A helical protein surface poses an awkward chemical problem when greasy and charged side chains sit side by side. A binder must cover the former without stripping water from the latter and leaving them unpartnered. Here the surface belongs to a bacterial transcriptional repressor, and the binder is a nanobody. Every structure and outcome below is a computed prediction, untested by experiment.

Target sequence: MRKTKQRQVVLDIVRSTDAHPTADWVYEQARKVIPNISLGTVYRLLGRLQEEGLVVQLEAGSRKSRFDGQPGPHQHIVCERCGRIADVPDVVDRAATERIEQLTGYRVSTHRVEWFGLCPKCQE

Starting nanobody: QVQLQESGGGLVQAGGSLRLSCVASGRDSSTYNMVWFRQAPGKERKFVAAIIYGSIYYAESVKGRFTISRDNAKNTVHLQMNSLKPEDTAVYYCHSADSATGEEYWGKGTQVTVSS

Modelled complex:
């Protein structure tokens, strides 16, 4: 029962923000509600939520993993100045895939695209 | 940048009620969480109640007496405090994180004083 509360708190926190937080940030928010929760517990809970498809772990070129509580878009854009991550719909269409097959001779099974630029705030 | 403003504090006799409000304003002020803390003199801030995404959480000491709620069309969260006790005397703070950046914000606090 208490572990169910810990799991729900962690999930709610990741869902409450579009900032793609680190596990450390999630831990800091969770301990406000559950003061005795450990960082290790938060890591394990995030892992379980990822296995259940409720959270996605992001590989955005950072040493620290970032987490997305809104499964869906498979692409992201990273601000080169501040590190902010935003969601991007998959814009790679079949024609682009076919072009790669023509150029390389490979049969393409999947793709992963990372975008980099400046967020609106850093453009000011 | 989100700004938080508490209101509704005051002096009340034990057994009485108060209703606190926390209004979030500012650029991109949509927030999915609001957390109430309180700080008694000489003590650390302690968790009271929270709405996080779609769930409500209470500290054990206030369950059954306090009710947290959100105004649907406004960035406002309320804390209805019933059956108040002298030990509820504290400065009450609301806290949130910007939904887009994760940056954390605190209100200035509102004093609640419960006399015996």
């Amino acid at each position: 029962m208490r572990k169910t509360k810990q799991r729900q708190v962690v999930l709610d926190i990741v869902r409450s923000t579009d900032a793609h937080p680190t596990a450390d940030w999630v831990y800091e928010q969770a301990r406000k509600v559950i003061p005795n929760i450990s960082l290790g517990t938060v890591y394990r809970l995030l892992g379980r939520l990822q296995e259940e498809g409720l959270v996605v772990q992001l590989e955005a070129g950072s040493r620290k993993s970032r987490f997305d509580g809104q499964p869906g878009p498979h692409q992201h854009i990273v601000c080169e100045r501040c590190g902010r991550i935003a969601d991007v719909p998959d814009v790679v269409d079949r024609a682009a895939t076919e072009r790669i097959e023509q150029l390389t001779g490979y049969r393409v099974s999947t793709h992963r695209v990372e975008w980099f630029g400046l967020c609106p705030k850093c453009q000011e | 940048q989100v700004q938080l403003q508490e209101s509704g504090g005051g002096l009340v006799q034990a057994g009485g009620s108060l209703r606190l409000s926390c209004v979030a304003s500012g650029r991109d002020s949509s927030t999915y969480n609001m957390v109430w803390f309180r700080q008694a003199p000489g003590k650390e801030r302690k968790f009271v109640a929270a709405i996080i995404y779609g769930s409500i959480y209470y500290a054990e000491s206030v369950k059954g007496r306090f009710t947290i709620s959100r105004d649907n069309a406004k960035n406002t969260v309320h804390l209805q405090m019933n059956s108040l006790k002298p030990e509820d005397t504290a400065v009450y703070y609301c806290h949130s994180a910007d939904s887009a950046t994760g940056e954390e914000y605190w209100g200035k606090g509102t004093q609640v004083t419960v006399s015996s």

Numbering runs sequentially along each chain, without an antibody scheme. Initially, the binder's CDR2 loop lies against the target's helical stretch from Lys5 to Ser16, framework phenylalanines meet target Lys32 and Val33, and CDR3 reaches target Thr17, Trp25, Gln29 and Lys32. Each design edits the incumbent, the best binder so far, beginning with this one.

## Design 1: positions 27, 53 and 100

The first edits are p.Arg27Phe, p.Tyr53Leu and p.Ala100Ser, and predicted binding worsens. In the incumbent, Arg27 of CDR1 forms a salt bridge with target Glu124, Tyr53 of CDR2 covers target Asp12, Arg15 and Ser16, and Ala100 of CDR3 only grazes the target. The variant cannot be placed reliably, so losing a charge pair and a broad ring is only a possible explanation.

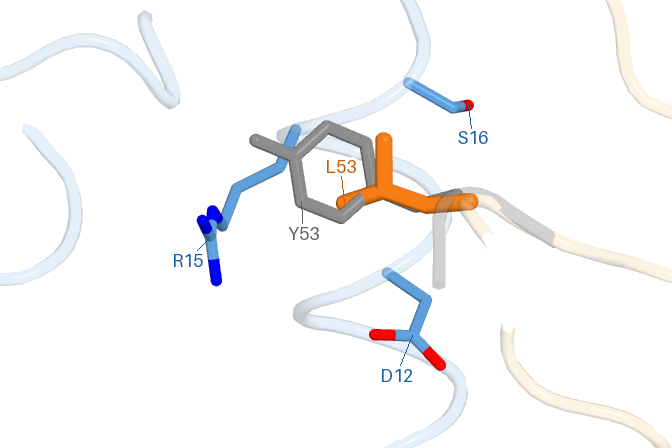
The p.Tyr53Leu edit beside target Asp12, Arg15 and Ser16, with the old side chain gray, the new one orange and target residues blue. Throughout, dashed lines are the polar contacts of just the one model drawn; some don't hold up in repeat predictions, and the text doesn't count them.

## Design 2: positions 27 and 57

Set against the incumbent, the variant with p.Arg27Gly and p.Tyr57Ile is predicted to be far inferior. Glycine cannot keep the salt bridge. Tyr57 of CDR2 lies against target Lys5, Val9 and Val33 and hydrogen-bonds to Asp12, a span that short, branched isoleucine may not cover. No trustworthy complex emerges to show which loss matters.

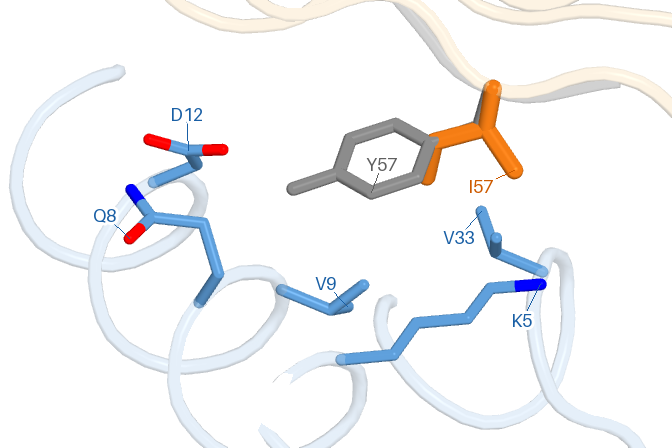
The p.Tyr57Ile edit, overlaid on the earlier pose, near target Val9, Asp12 and Val33.

## Design 3: positions 52 and 53

As for p.Ile52Leu with p.Tyr53Phe, the binder ends up binding worse in the prediction. Phe53 keeps the tyrosine's partners. Its CDR2 neighbour Ile52 touches target Asp12 and Ile13, whereas Leu52 retains only Asp12. Moving the side chain's branch point may cost a useful hydrophobic contact, though neither edit is tested alone.

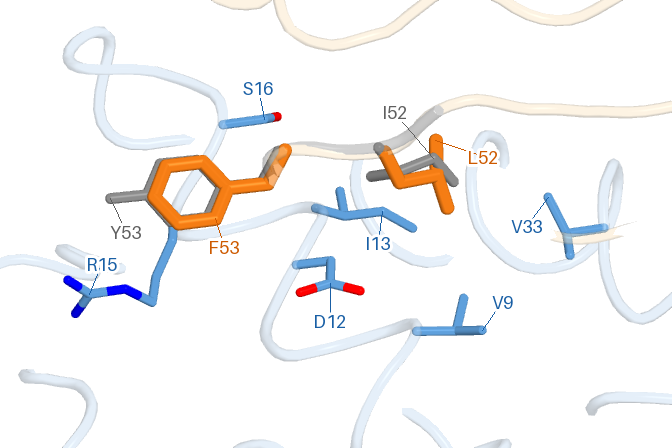
The p.Ile52Leu and p.Tyr53Phe edits beside target Asp12, Ile13, Arg15 and Ser16.

## Design 4: positions 53, 55 and 57

Under p.Tyr53Ser, p.Ser55Gln and p.Tyr57Phe, computed affinity goes down sharply. These CDR2 edits remove the ring over target Arg15 and Ser16, along with the hydroxyls through which binder Ser55 and Tyr57 engage target Asp12. That may leave the carboxylate poorly partnered, but the variant's position is too uncertain to tell.

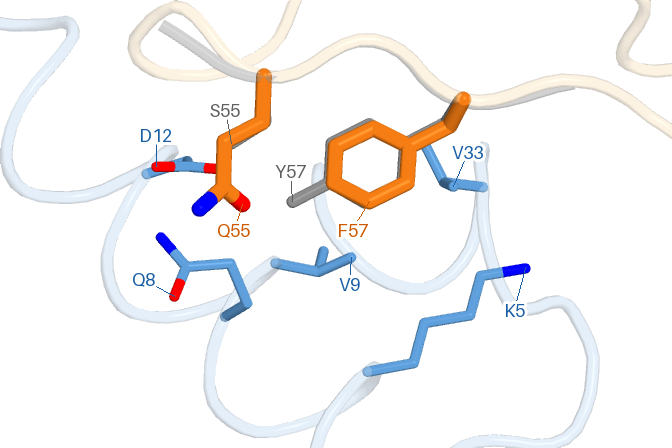
The p.Ser55Gln and p.Tyr57Phe edits, overlaid on the earlier pose, near target Val9 and Asp12.

## Design 5: positions 33 and 54

Following p.Asn33Leu and p.Gly54Leu, the binder is expected to hold the target more tightly. Asn33 of CDR1 merely brushes target Ser16, while Leu33 settles against both Ser16 and Trp25. A hydrocarbon side chain suits the tryptophan's broad ring, making this the likelier source of the gain. Position 54 in CDR2 has no lasting contact either way, although an indirect contribution is possible. Both edits carry forward.

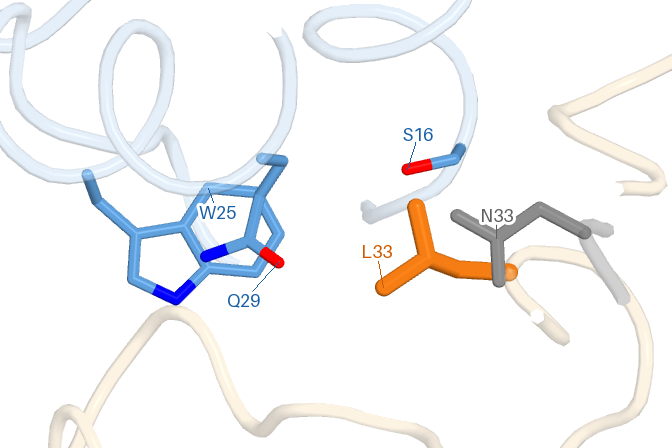
The p.Asn33Leu edit beside target Ser16, Trp25 and Gln29.

## Design 6: positions 95 and 100

According to the prediction, the variant with p.His95Tyr and p.Ala100Glu binds about as well as the incumbent. At the base of CDR3, Tyr95 still rests against target Lys32, but its hydrogen bond goes to Gln29, where the histidine's went to Lys32. Position 100 trades contact with target Arg84 for Ala19. These look like even exchanges, and neither edit is kept.

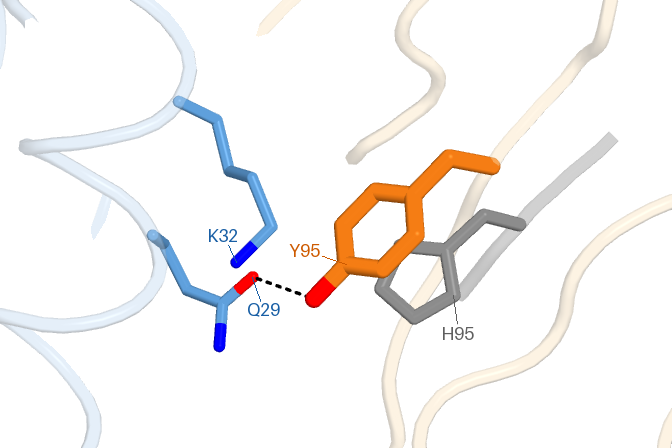
The p.His95Tyr edit beside target Gln29 and Lys32.

## Design 7: positions 99 and 102

With p.Ser99Ala and p.Gly102Leu, both in CDR3, modelled binding improves. Ala99 gives up the serine's hydrogen bond to target Thr17 and its contact with Pro21, but stays against Thr17 and Trp25. Leu102 leans on Trp25, which glycine hardly reaches. More nonpolar cover around that ring plausibly outweighs the lost bond. The pair joins the incumbent.

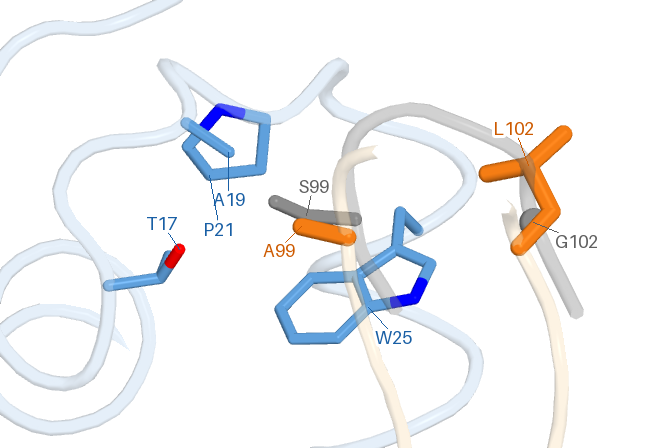
The p.Ser99Ala and p.Gly102Leu edits near target Thr17, Ala19, Pro21 and Trp25.

## Design 8: positions 57 and 99

Compared with the incumbent, the p.Tyr57Phe and p.Ala99Asp variant has far inferior predicted binding. Phe57 keeps target Val9 and Val33 and adds Lys5, but loses hydrogen bonds to Asp12 and the backbone of Gln8 and Val9. Asp99 makes a backbone hydrogen bond with target Thr17 but leaves Trp25, while binder Leu102 picks up target Thr17, Ala19 and Pro21. A charge beside this largely nonpolar patch may be costly, though either edit could be responsible.

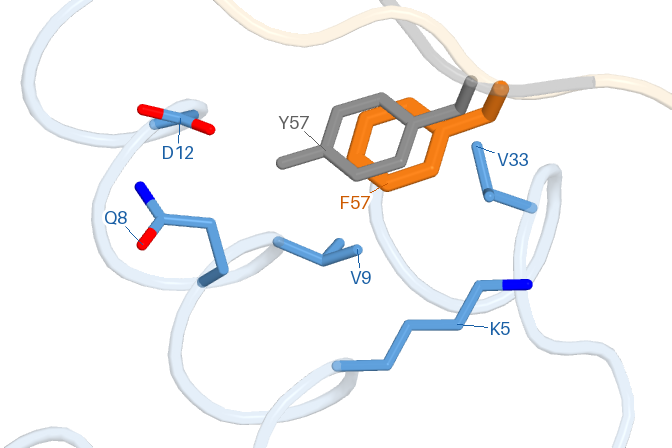
The p.Tyr57Phe edit near target Gln8, Val9, Asp12 and Val33.

## Design 9: positions 34, 58 and 98

As for p.Met34Ile, p.Tyr58Phe and p.Asp98Ser, the binder ends up with better computed binding. Position 34 in CDR1 stays clear of the target, and position 58 in CDR2 still only skims target Lys5. In CDR3, Ser98 gains a backbone hydrogen bond with target Trp25, which Asp98 scarcely touches. Shedding a charge may let the loop settle, even as binder Ala100 and Leu102 loosen from target Arg84 and Trp25, respectively. Credit cannot be divided, and all three edits carry forward.

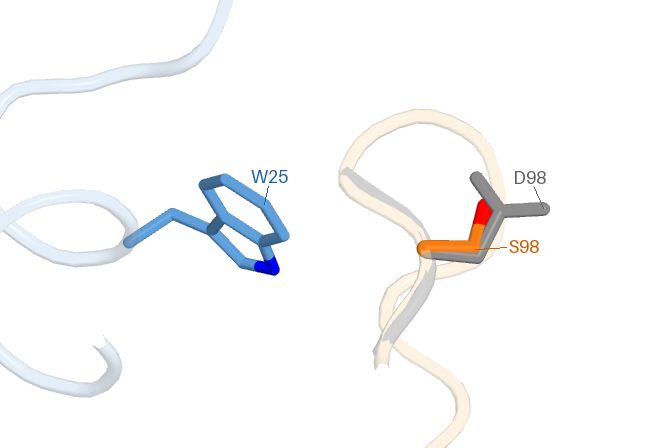
The p.Asp98Ser edit beside target Trp25.

## Design 10: positions 33, 55 and 57

Under p.Leu33Ile, p.Ser55Thr and p.Tyr57Glu, predicted affinity falls steeply. Leu33 now touches target Trp25 and Gln29, but Ile33 keeps only Gln29. Glu57 forms a salt bridge with target Lys5 while losing the tyrosine's hydrogen bonds, and Thr55 and binder Leu54 add contacts with target Asp12. Uncovering Trp25 and placing a carboxylate against target Val9 and Val33 may outweigh those gains.

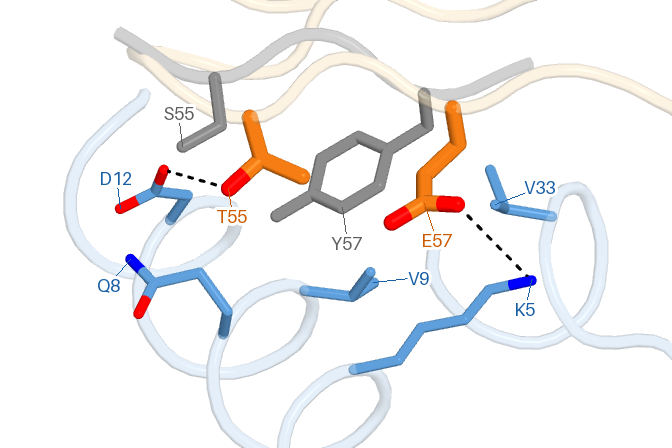
The p.Ser55Thr and p.Tyr57Glu edits near target Lys5, Val9, Asp12 and Val33.

## Design 11: positions 52, 97 and 99

Following p.Ile52Tyr, p.Ala97Glu and p.Ala99Ile, the binder is expected to bind much less tightly. In the incumbent, Ile52 fits against target Asp12 and Ile13, both CDR3 alanines touch target Trp25, and Ala99 also meets Pro21. Every replacement is larger and one is charged, so crowding is plausible, but there is no dependable structure to confirm it.

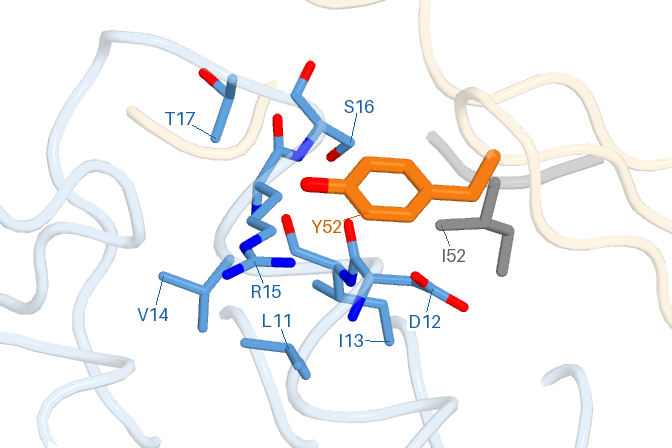
The p.Ile52Tyr edit, overlaid on the earlier pose, near target Asp12, Ile13 and Ser16.

## Design 12: positions 33, 55 and 57

The prediction has the variant with p.Leu33Pro, p.Ser55Asp and p.Tyr57Ser binding far worse than the incumbent. Its placement is unresolved, leaving only chemical inference. Proline constrains the backbone and lacks leucine's reach toward target Trp25, Asp55 could repel target Asp12, and serine offers little to cover target Val9 and Val33.

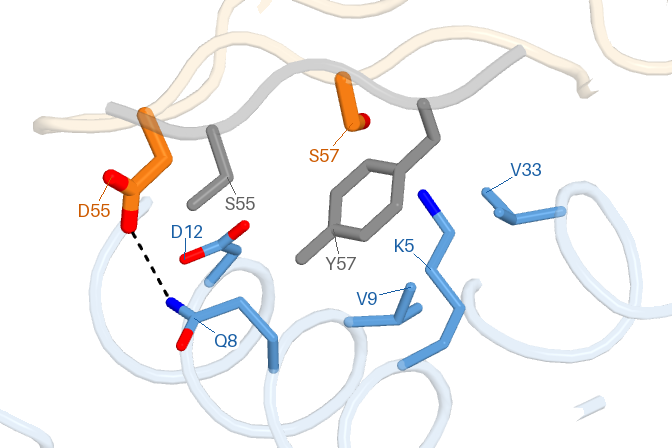
The p.Ser55Asp and p.Tyr57Ser edits near target Val9, Asp12 and Val33.

## Design 13: positions 53, 102 and 104

With p.Tyr53Phe, p.Leu102Ile and p.Glu104Arg, computed binding worsens. Phe53 again keeps the tyrosine's partners, while Ile102 loses the leucine's faint touch on target Trp25. Reversing the charge at CDR3 position 104 replaces a salt bridge to target Lys32 with one to Glu28. The Lys32 pairing may be the more valuable, although this edit is not isolated.

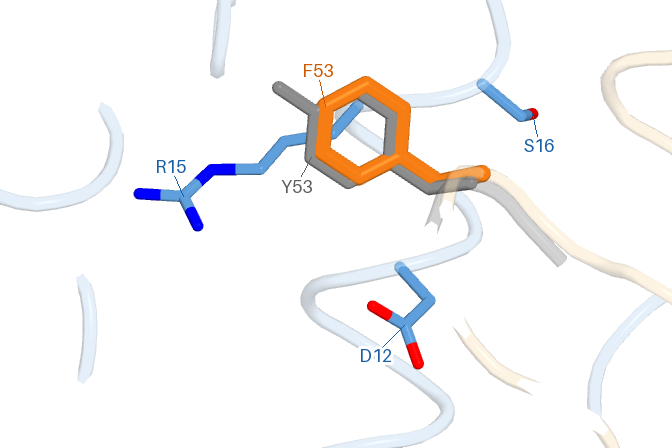
The p.Tyr53Phe edit beside target Asp12, Arg15 and Ser16.

## Design 14: positions 57 and 100

Set against the incumbent, the p.Tyr57Met and p.Ala100Trp variant is about equal in predicted binding. Met57 keeps target Val9 and Val33 without the tyrosine's hydrogen bonds. Trp100, replacing an alanine that grazes target Ala19, contacts Asp18, Ala19 and Arg84 and hydrogen-bonds to Asp18. Binder Val35 also reaches target Val33, and binder Ser55 gains a backbone hydrogen bond with target Asp12. Gains may offset losses, and the incumbent stays.

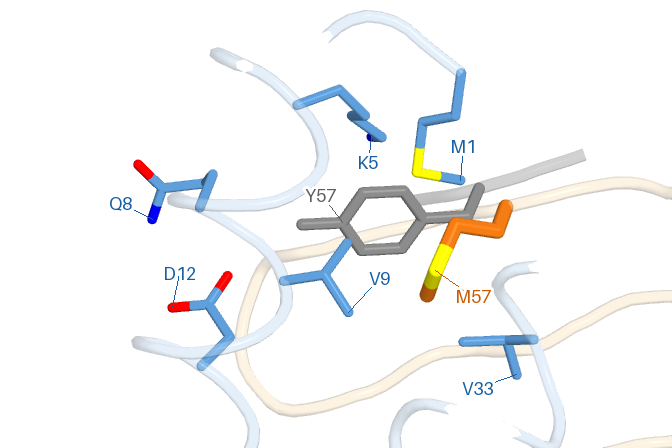
The p.Tyr57Met edit near target Val9, Asp12 and Val33.

## Design 15: positions 33 and 102

As for p.Leu33Asn and p.Leu102Gly, which restore the starting residues, modelled binding ends up far worse. Asn33 hydrogen-bonds to target Ser16 but abandons Trp25 and Gln29. Binder Ala97 also loses target Trp25, and binder Ala99 shifts from target Pro21 to Thr17. Position 102 hardly touches the target either way, which points to Leu33 as the more important leucine without proving it.

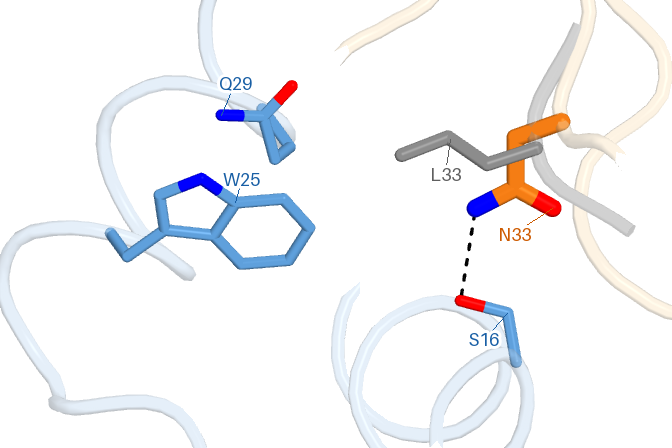
The p.Leu33Asn edit beside target Ser16, Trp25 and Gln29.

## Design 16: positions 32 and 55

Under p.Tyr32Asn and p.Ser55Tyr, expected affinity goes down. Asn32 in CDR1 preserves contact with target Ser16. Tyr55 lies against target Gln8 and Asp12 but lacks the serine's hydrogen bond to Asp12, and binder Leu33 slips from target Trp25 toward Ser16. Extra bulk in CDR2 may disturb the fit across the site, though the smaller residue at position 32 could contribute.

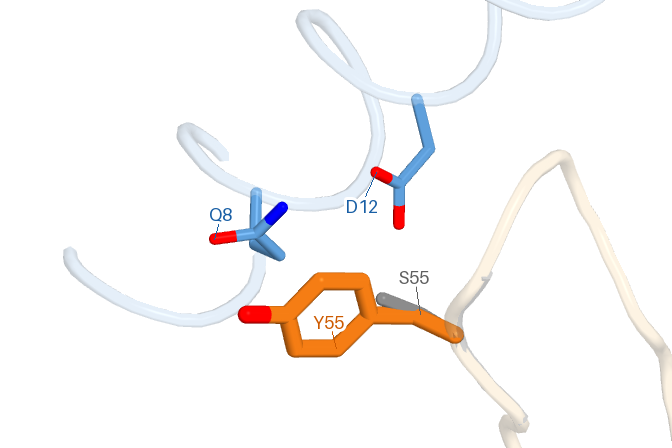
The p.Ser55Tyr edit beside target Gln8 and Asp12.

## Design 17: positions 53 and 57

Following p.Tyr53Phe and p.Tyr57Met, the binder is predicted to bind about as tightly as the incumbent. Phe53 keeps target Asp12 and Arg15, while binder Leu33 takes up target Ser16. Met57 again covers target Val9 and Val33, with binder Val35 and Ile52 also closing on Val33. Methionine thus appears tolerated without Trp100, so the Tyr57 hydrogen bonds seem dispensable when a flexible nonpolar chain fills the space. Neither edit is kept.

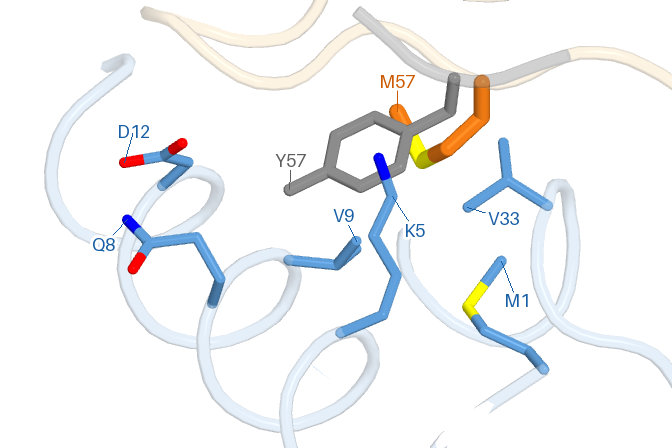
The p.Tyr57Met edit near target Gln8, Val9, Asp12 and Val33.

## What this target wants

The best binder overall is design 9, carrying p.Asn33Leu, p.Met34Ile, p.Gly54Leu, p.Tyr58Phe, p.Asp98Ser, p.Ser99Ala and p.Gly102Leu. Its predicted binding is far better than the starting nanobody's, and its interface is modelled with confidence.

Final nanobody: QVQLQESGGGLVQAGGSLRLSCVASGRDSSTYLIVWFRQAPGKERKFVAAIIYLSIYFAESVKGRFTISRDNAKNTVHLQMNSLKPEDTAVYYCHSASAATLEEYWGKGTQVTVSS

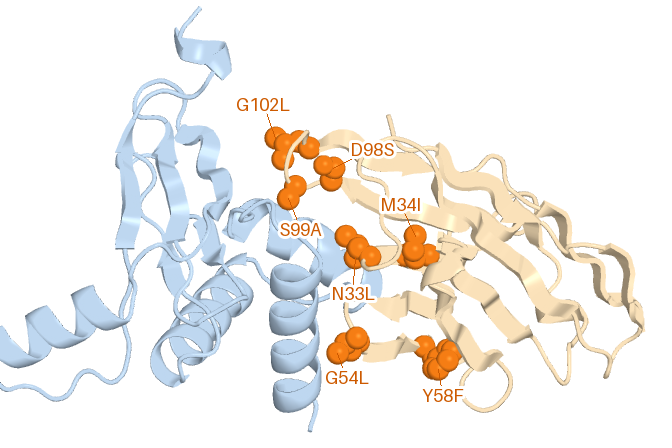
The whole final complex, with the target pale blue, the binder pale orange and side chains that differ from the start as orange spheres.

Because edits always come in groups, preferences at single positions remain inferences. Around target Trp25, the predictions favor leucine at binder position 33 and small, uncharged residues at 97 to 99. Along the target's Val9 to Ser16 stretch, they favor isoleucine at binder position 52, an aromatic ring at 53 and serine at 55 to partner target Asp12. Binder position 57 suits tyrosine or methionine against target Val9 and Val33, whereas every design with phenylalanine, isoleucine, glutamate or serine there fares far worse.

At target Lys32, the predictions favor keeping binder Glu104, with Phe37 and His95 alongside and Phe47 against neighbouring target Val33. Tyrosine appears acceptable at binder position 95, and position 100 tolerates varied side chains. They disfavor new charges against the nonpolar patches, extra bulk at binder positions 52, 55, 97 and 99, and added polar contacts that come at the cost of uncovering target Trp25.